The target was the bacterial regulatory protein MunI.

Target sequence: MIKKHANLIRLGNQIRDIRTSKGFSQEGLAAAATLGRTYMGRVERGEQNISIQNLIKIAFVLNVDVGDLIPPLSALENPIQ

Starting nanobody binder, numbered sequentially along the chain: QVQLVESGGGLVQAGGSLRLSCAASGSVSRIGFLGWYRQAPGKERELVAAIIIVIDATYYADSVKGRFTISRDNAKNTVYLQMNSLKPEDTAVYYCAAELSRRIYFYWGQGTQVTVSS

Predicted complex (target, then binder):
Amino acid sequence: MIKKHANLIRLGNQIRDIRTSKGFSQEGLAAAATLGRTYMGRVERGEQNISIQNLIKIAFVLNVDVGDLIPPLSALENPIQ
Amino acid sequence: QVQLVESGGGLVQAGGSLRLSCAASGSVSRIGFLGWYRQAPGKERELVAAIIIVIDATYYADSVKGRFTISRDNAKNTVYLQMNSLKPEDTAVYYCAAELSRRIYFYWGQGTQVTVSS
């Protein structure tokens, strides 16, 4: 069980921004990435600590580098502690 | 650089068919995404269909599934959109779009008008 965390919200927002800029529906992205519809919704809302493998699937569908899906460090909170 | 030239638009009766073509030139070997977007007056541009080259997969908007088919001819560097069972709601300017692999940047054609009359 992964708690909702500010960094997960920021990651989910960045994924959503890129997805919508390219015109994919949330359901369509999930299907193309072989992810569950509910899972994709949780990822975009910051309610899921997405695995790196699932993030890579999303990157392949969206045709971006995995790093492009991750907010810059300046936009993230330090999670140490 | 990628240049995209669309053709095949026009006026068609509801229930009819059209095939759009998009000829790509320039740095075509680096293209990772090829798609068709459309924009009706006063509406946002929406993704209609795409080929996601790296994973050899296709994407279709729910509104066109079963009616539209995207395909490509690699020898001619051309992507096609076969549009069947056309509805007045499909009326829009259709744009071909391409994106180089691992880039967040779209290259666009000039667009071709599709008008579906009742």

All structures and the effects of each sequence change were inferred from computational predictions, not measured.

The first trial made V54→I + R102→G in the binder. V54, in the CDR2 loop, lay against target F60. R102, in CDR3, formed a salt bridge with target D65 and a backbone hydrogen bond to target N63. With these mutations, the binder was predicted to bind more readily, and it became the parent sequence. I54 kept the contact with F60, while G102 only grazed the target. Glycine's flexibility may have been worth more than the salt bridge, but this trial could not separate the two mutations.

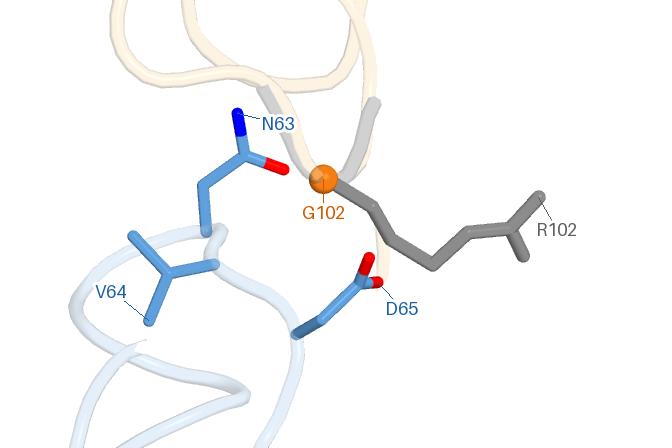
R102→G beside target N63, V64 and D65, with the old side chain in gray, the new residue in orange and target residues in blue. These views use one predicted model apiece and draw its polar contacts as dashes; only those that persist from model to model count as bonds in the text.

Trial 2 combined Y59→L + E99→Y. Binder Y59 rested on target F24 and G28 and hydrogen-bonded to the backbone of target S25, while binder E99 paired with target K22 and hydrogen-bonded to target N63. The variant's predicted affinity seemed far lower than that of the parent sequence, which was retained. No reliable pose emerged, so lost polar bonds and crowding at position 99 were only possible explanations.

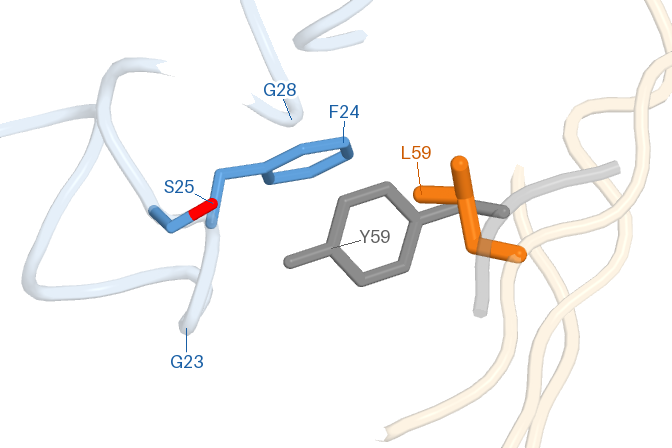
Y59→L beside target G23, F24, S25 and G28.

Trial 3 tested R103→S, at a CDR3 arginine that only brushed target K22 and N63. The prediction was a probable impairment, and the mutation was dropped. The variant could not be placed with confidence, and the arginine's faint contacts did not explain the loss.

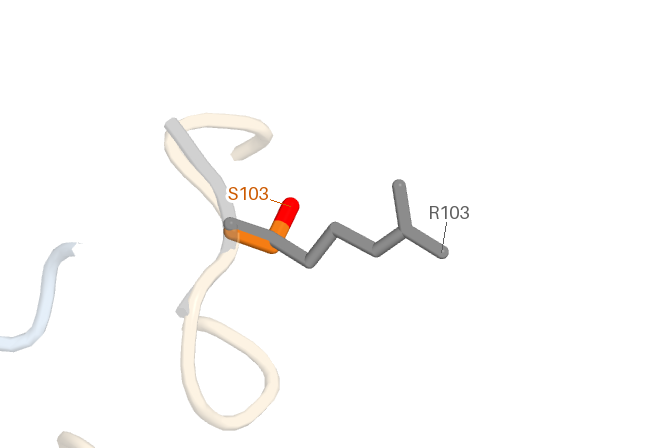
R103→S, with no target residue near enough to draw.

Trial 4 altered three CDR3 neighbors, E99→Y + L100→I + S101→Q. E99 bonded to target K22 and N63, the backbone of L100 also bonded to N63, and S101 scarcely reached it. Affinity was estimated to be far lower than that of the parent sequence, which stood. There was no dependable pose. Tyrosine at 99, shared with trial 2, was a suspect, although neither trial isolated it.

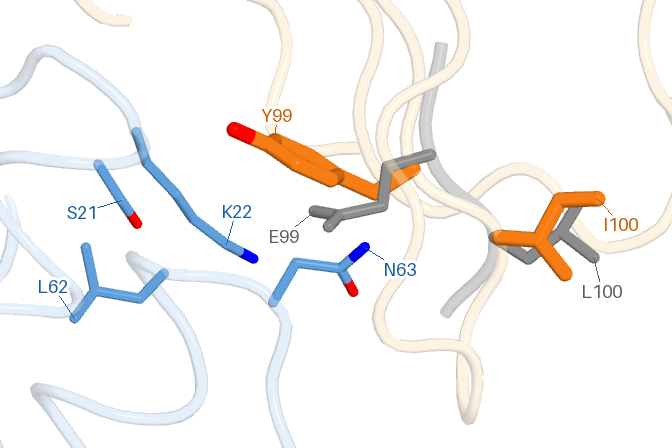
E99→Y + L100→I beside target S21, K22, L62 and N63.

Trial 5 introduced A57→L in CDR2, where alanine had no steady contact with the target. After this mutation, the binder was expected to hold on more tightly, and L57 was carried forward. The leucine reached target A32, although binder I52 lost touch with target V61. A longer nonpolar side chain probably covered hydrophobic surface on the target helix that alanine was too short to reach.

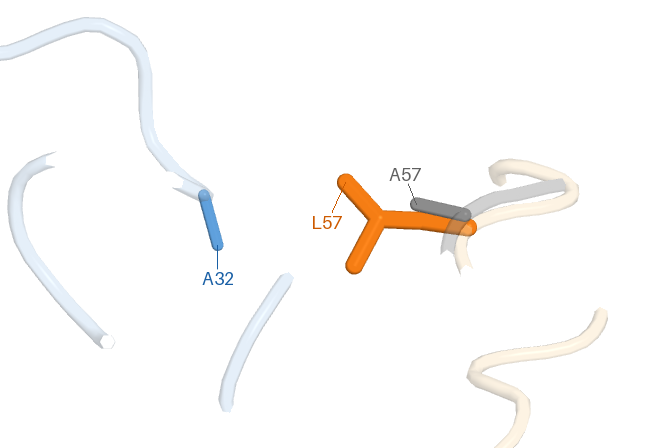
A57→L beside target A32.

Trial 6 paired F33→I + G102→Y. F33, in CDR1, sat against target F24 and N63, and G102 skimmed target N63, V64, D65 and D68. The computed interface was likely worse than that of the parent sequence, and neither mutation was kept. Y102 gained a backbone hydrogen bond to N63 and leaned on V64 and D65, but I33 no longer reached F24, and binder I104 lost target D68. Either the missing ring at 33 or the added bulk at 102 could have outweighed the new contacts.

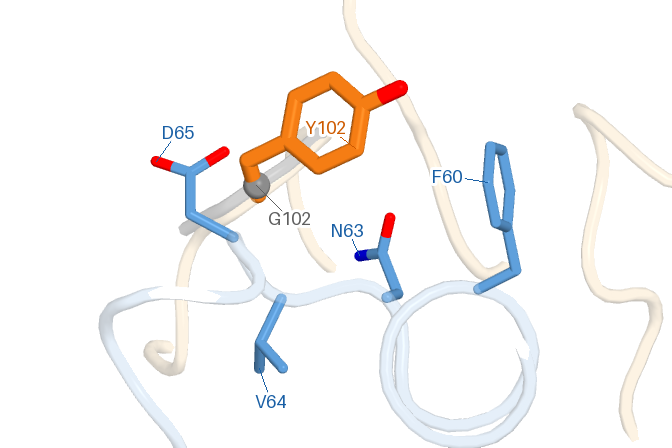
G102→Y beside target F60, N63, V64 and D65.

Trial 7 repeated R103→S with L57 now present, the arginine still making only glancing contact with target K22 and N63. So altered, the binder was predicted to bind less readily, and the parent sequence stayed. S103 lightly touched target K22, N63 and V64. Binder Y37 gained packing against K22, but binder I104 again lost target D68, suggesting that the mutation shifted the neighboring part of the loop.

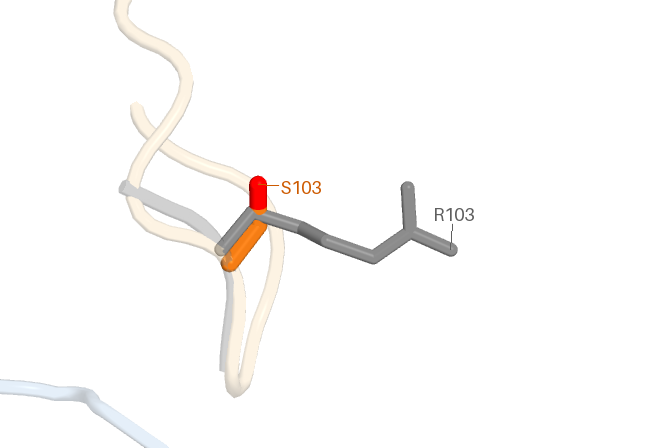
R103→S, with no target residue within drawing range.

Trial 8 made L57→K + G102→N, replacing the leucine that met target A32 and the glycine near target N63 and D65. Seemingly, the modelled affinity fell far below that of the parent sequence, and the pair was discarded. No trustworthy pose was found. A charged lysine would plausibly suit A32 poorly, though the loss of glycine could also have contributed.

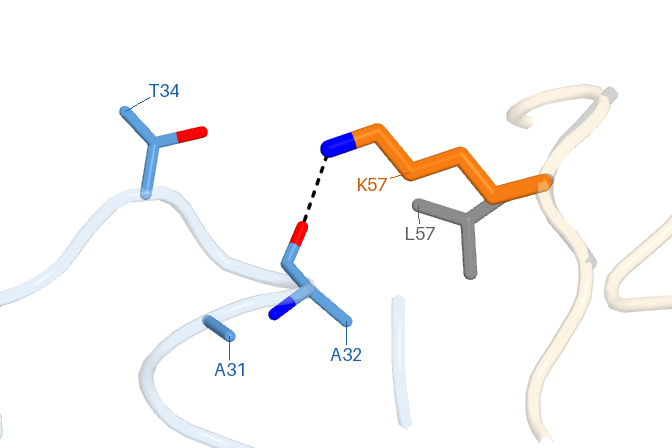
L57→K beside target A31, A32 and T34.

Trial 9 tested S101→V + I104→M in CDR3. S101 was at the edge of contact with target N63, and I104 lay on target V64 and D68. The prediction was a probable improvement, and both mutations entered the parent sequence. V101 remained marginal, whereas M104 kept both contacts and added target I18. Methionine's longer, unbranched chain may have reached further into this largely nonpolar patch, but a contribution from valine could not be excluded.

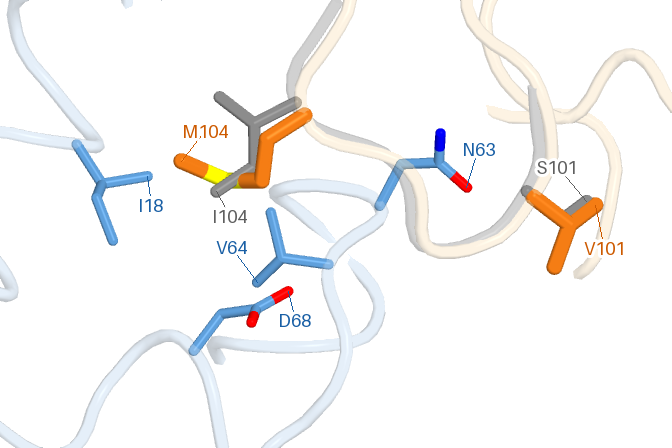
S101→V + I104→M beside target I18, N63, V64 and D68.

Trial 10 made V28→T at a CDR1 position with no stable target contact. The variant's affinity was estimated to be close to that of the parent sequence, which kept its valine. Threonine made no stable contact either, so a similarly shaped side chain presumably had little to disturb.

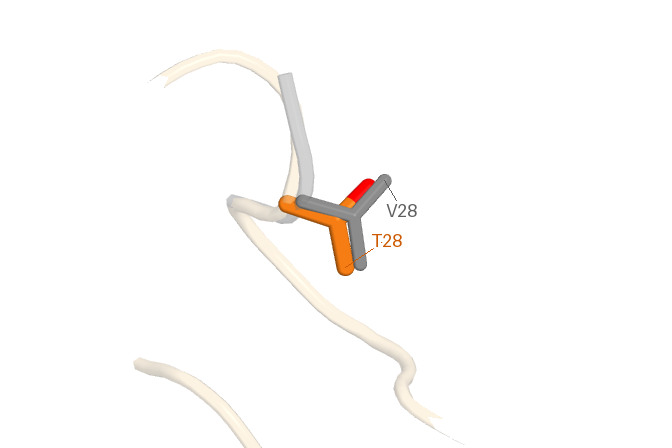
V28→T, with no target residue close enough to show.

Trial 11 combined E99→R + G102→R, replacing the glutamate that bonded to target K22 and N63 and the glycine that skirted target N63 and D65. After these mutations, the binder was expected to hold on far more loosely, and both were rejected. The pose was uncertain. Arginine at 99 might have repelled K22, and two large side chains might have crowded the loop.

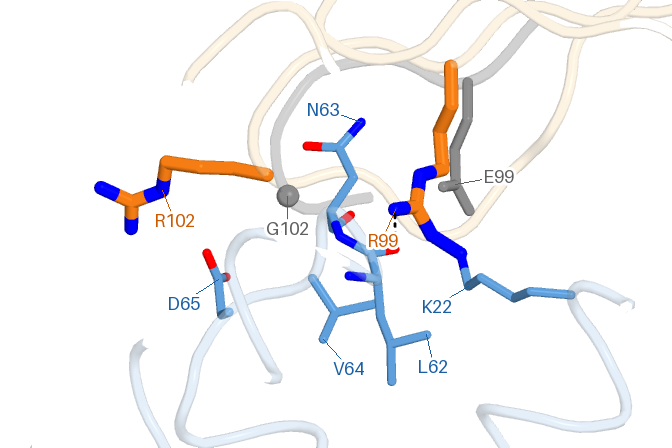
E99→R + G102→R beside target K22, L62, N63, V64 and D65.

Trial 12 made L34→M + E99→G + R103→S. L34, in CDR1, had no steady target contact, E99 bonded to target K22 and N63, and R103 brushed the same two residues. The computed interface was likely better, and this variant became the parent sequence. M34 stayed out of contact and G99 gave up the salt bridge, but backbone hydrogen bonds appeared from binder S103 to K22 and from binder G102 to N63.

R103→S alone had twice been unfavorable, so its effect apparently depended on context, or its companions outweighed it. Glycine at 99 may have let the loop settle against the target, though no single mutation could be credited. The salt bridge was dispensable here, which suggested that tyrosine and arginine at 99 had been too bulky.

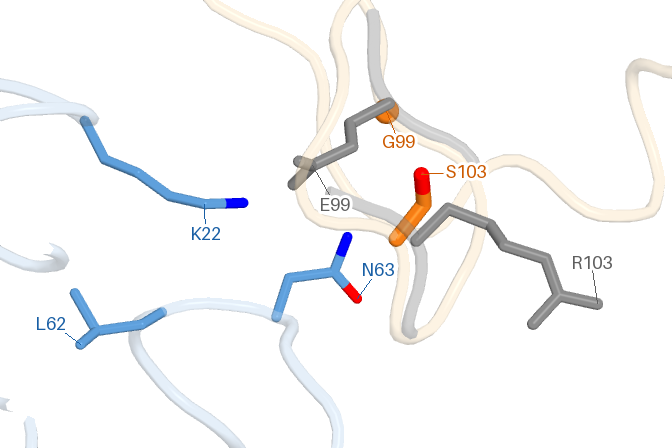
E99→G + R103→S beside target K22, L62 and N63.

Trial 13 tested Y59→G, at the CDR2 tyrosine that covered target F24 and G28 and hydrogen-bonded to target S25. With glycine there, the binder was predicted to bind far less readily, and Y59 was retained. Although the variant had no reliable pose, this single mutation isolated the tyrosine's importance, which probably came from supplying both packing and hydrogen bonding.

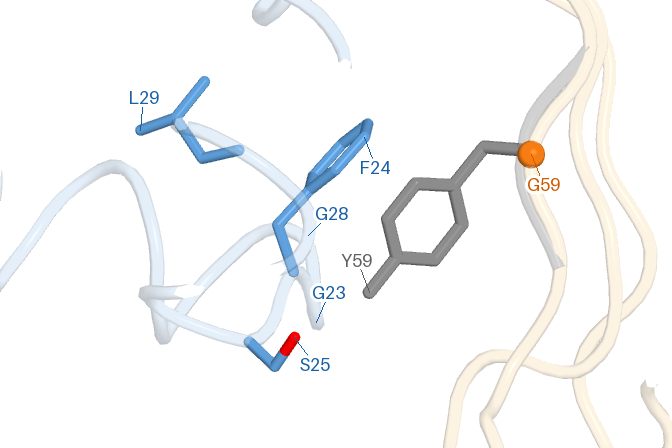
Y59→G, laid onto the earlier design's pose, beside target G23, F24, S25, G28 and L29.

Trial 14 made F106→G in CDR3, where the ring lay against target K22. The predicted affinity appeared lower than that of the parent sequence, and the mutation was set aside. G106 made no steady contact. Elsewhere, binder F33 lost target F24, binder I52 lost a contact it had regained with target V61, and binder Y59 lost a hydrogen bond to target S25. The ring probably both covered the lysine's nonpolar stem and steadied the binder's overall placement.

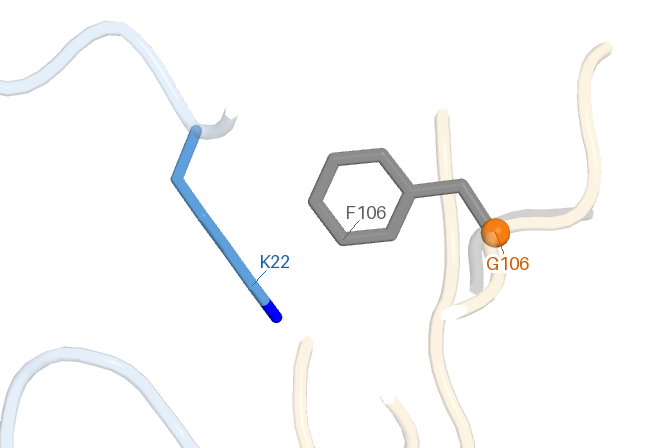
F106→G beside target K22.

Trial 15 restored a starting residue with I54→V, where isoleucine touched target F60. The prediction was a probable wash, and the parent sequence kept I54. Valine met F60 too, although binder I52 slipped off target V61. Either branched side chain seemed adequate, hinting that R102→G had driven the gain in trial 1, albeit in a different background.

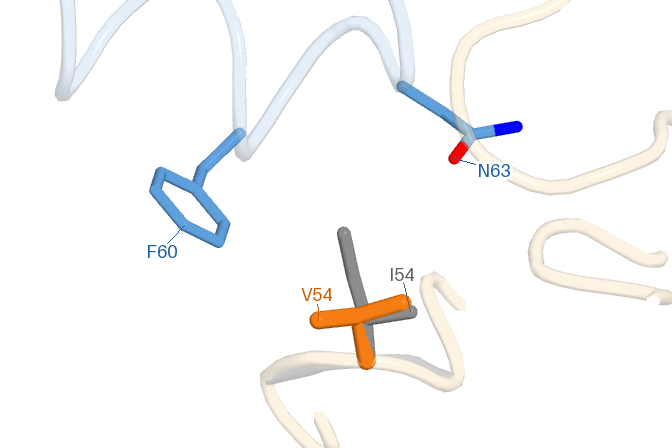
I54→V beside target F60 and N63.

Trial 16 tested F33→Y, at the ring that contacted target F24 and N63. Affinity was estimated to be about that of the parent sequence, which was left unchanged. Tyrosine preserved both contacts, suggesting that the ring did the work and the hydroxyl was merely tolerated.

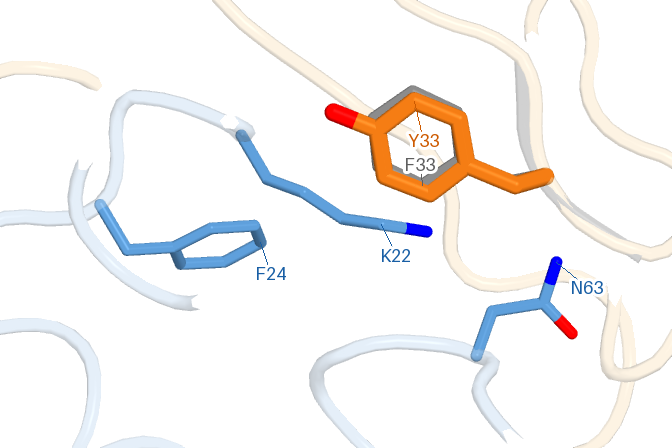
F33→Y beside target K22, F24 and N63.

Trial 17 combined Y59→H + F106→Y. Y59 engaged target F24, S25 and G28, and F106 rested on target K22. After these mutations, the binder was expected to hold on more loosely than the parent sequence, and neither was adopted. H59 kept the packing but lost the hydrogen bonds to S25. Y106 added a hydrogen bond to K22, yet binder S103 lost its own, and binder F33 lost target F24. Histidine may have been too short to reach S25, or the new hydroxyl may have disturbed the loop around K22.

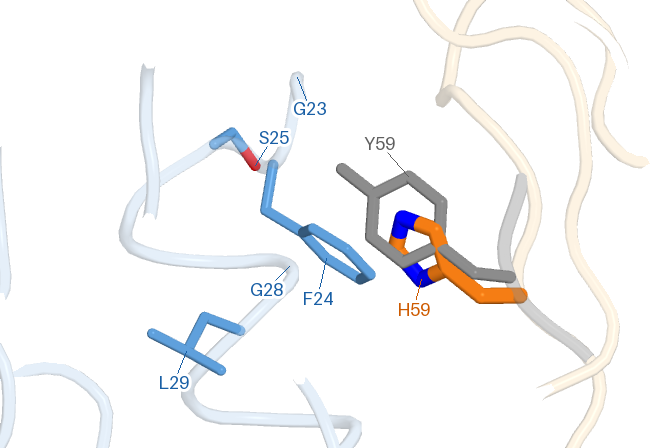
Y59→H beside target G23, F24, S25, G28 and L29.

The best design overall came from trial 12 and was predicted to bind far better than the start. It carried L34→M + V54→I + A57→L + E99→G + S101→V + R102→G + R103→S + I104→M, and its interface was modelled with confidence.

Final sequence: QVQLVESGGGLVQAGGSLRLSCAASGSVSRIGFMGWYRQAPGKERELVAAIIIIIDLTYYADSVKGRFTISRDNAKNTVYLQMNSLKPEDTAVYYCAAGLVGSMYFYWGQGTQVTVSS

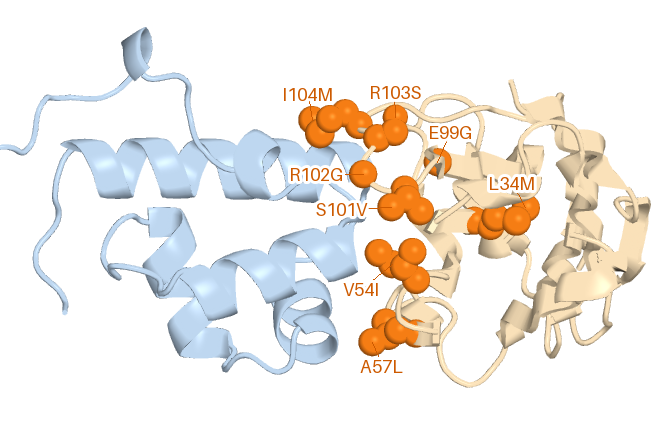
The final complex, with the target in pale blue, the binder in pale orange and side chains that differ from the start as orange spheres.

Against this target, the predictions favored aromatic and aliphatic packing supported by backbone hydrogen bonds. On the binder, they favored tyrosine at 59 for target F24, S25 and G28, phenylalanine or tyrosine at 33 for target F24 and N63, and phenylalanine at 106 for target K22. CDR2 did best with leucine at 57 against target A32 and either isoleucine or valine at 54 against target F60. Binder Y37, L47, I52 and I55 also lined the interface but were never varied.

In CDR3, where the gains came from combined mutations, the predictions favored glycine at 99 and 102, methionine at 104 reaching target I18, and backbone hydrogen bonds to target K22 and N63. They disfavored stripping the rings from binder positions 59 or 106 and introducing S103 alone. Less certainly, they disfavored lysine at 57 and larger side chains at 99 or 102, even those offering a salt bridge.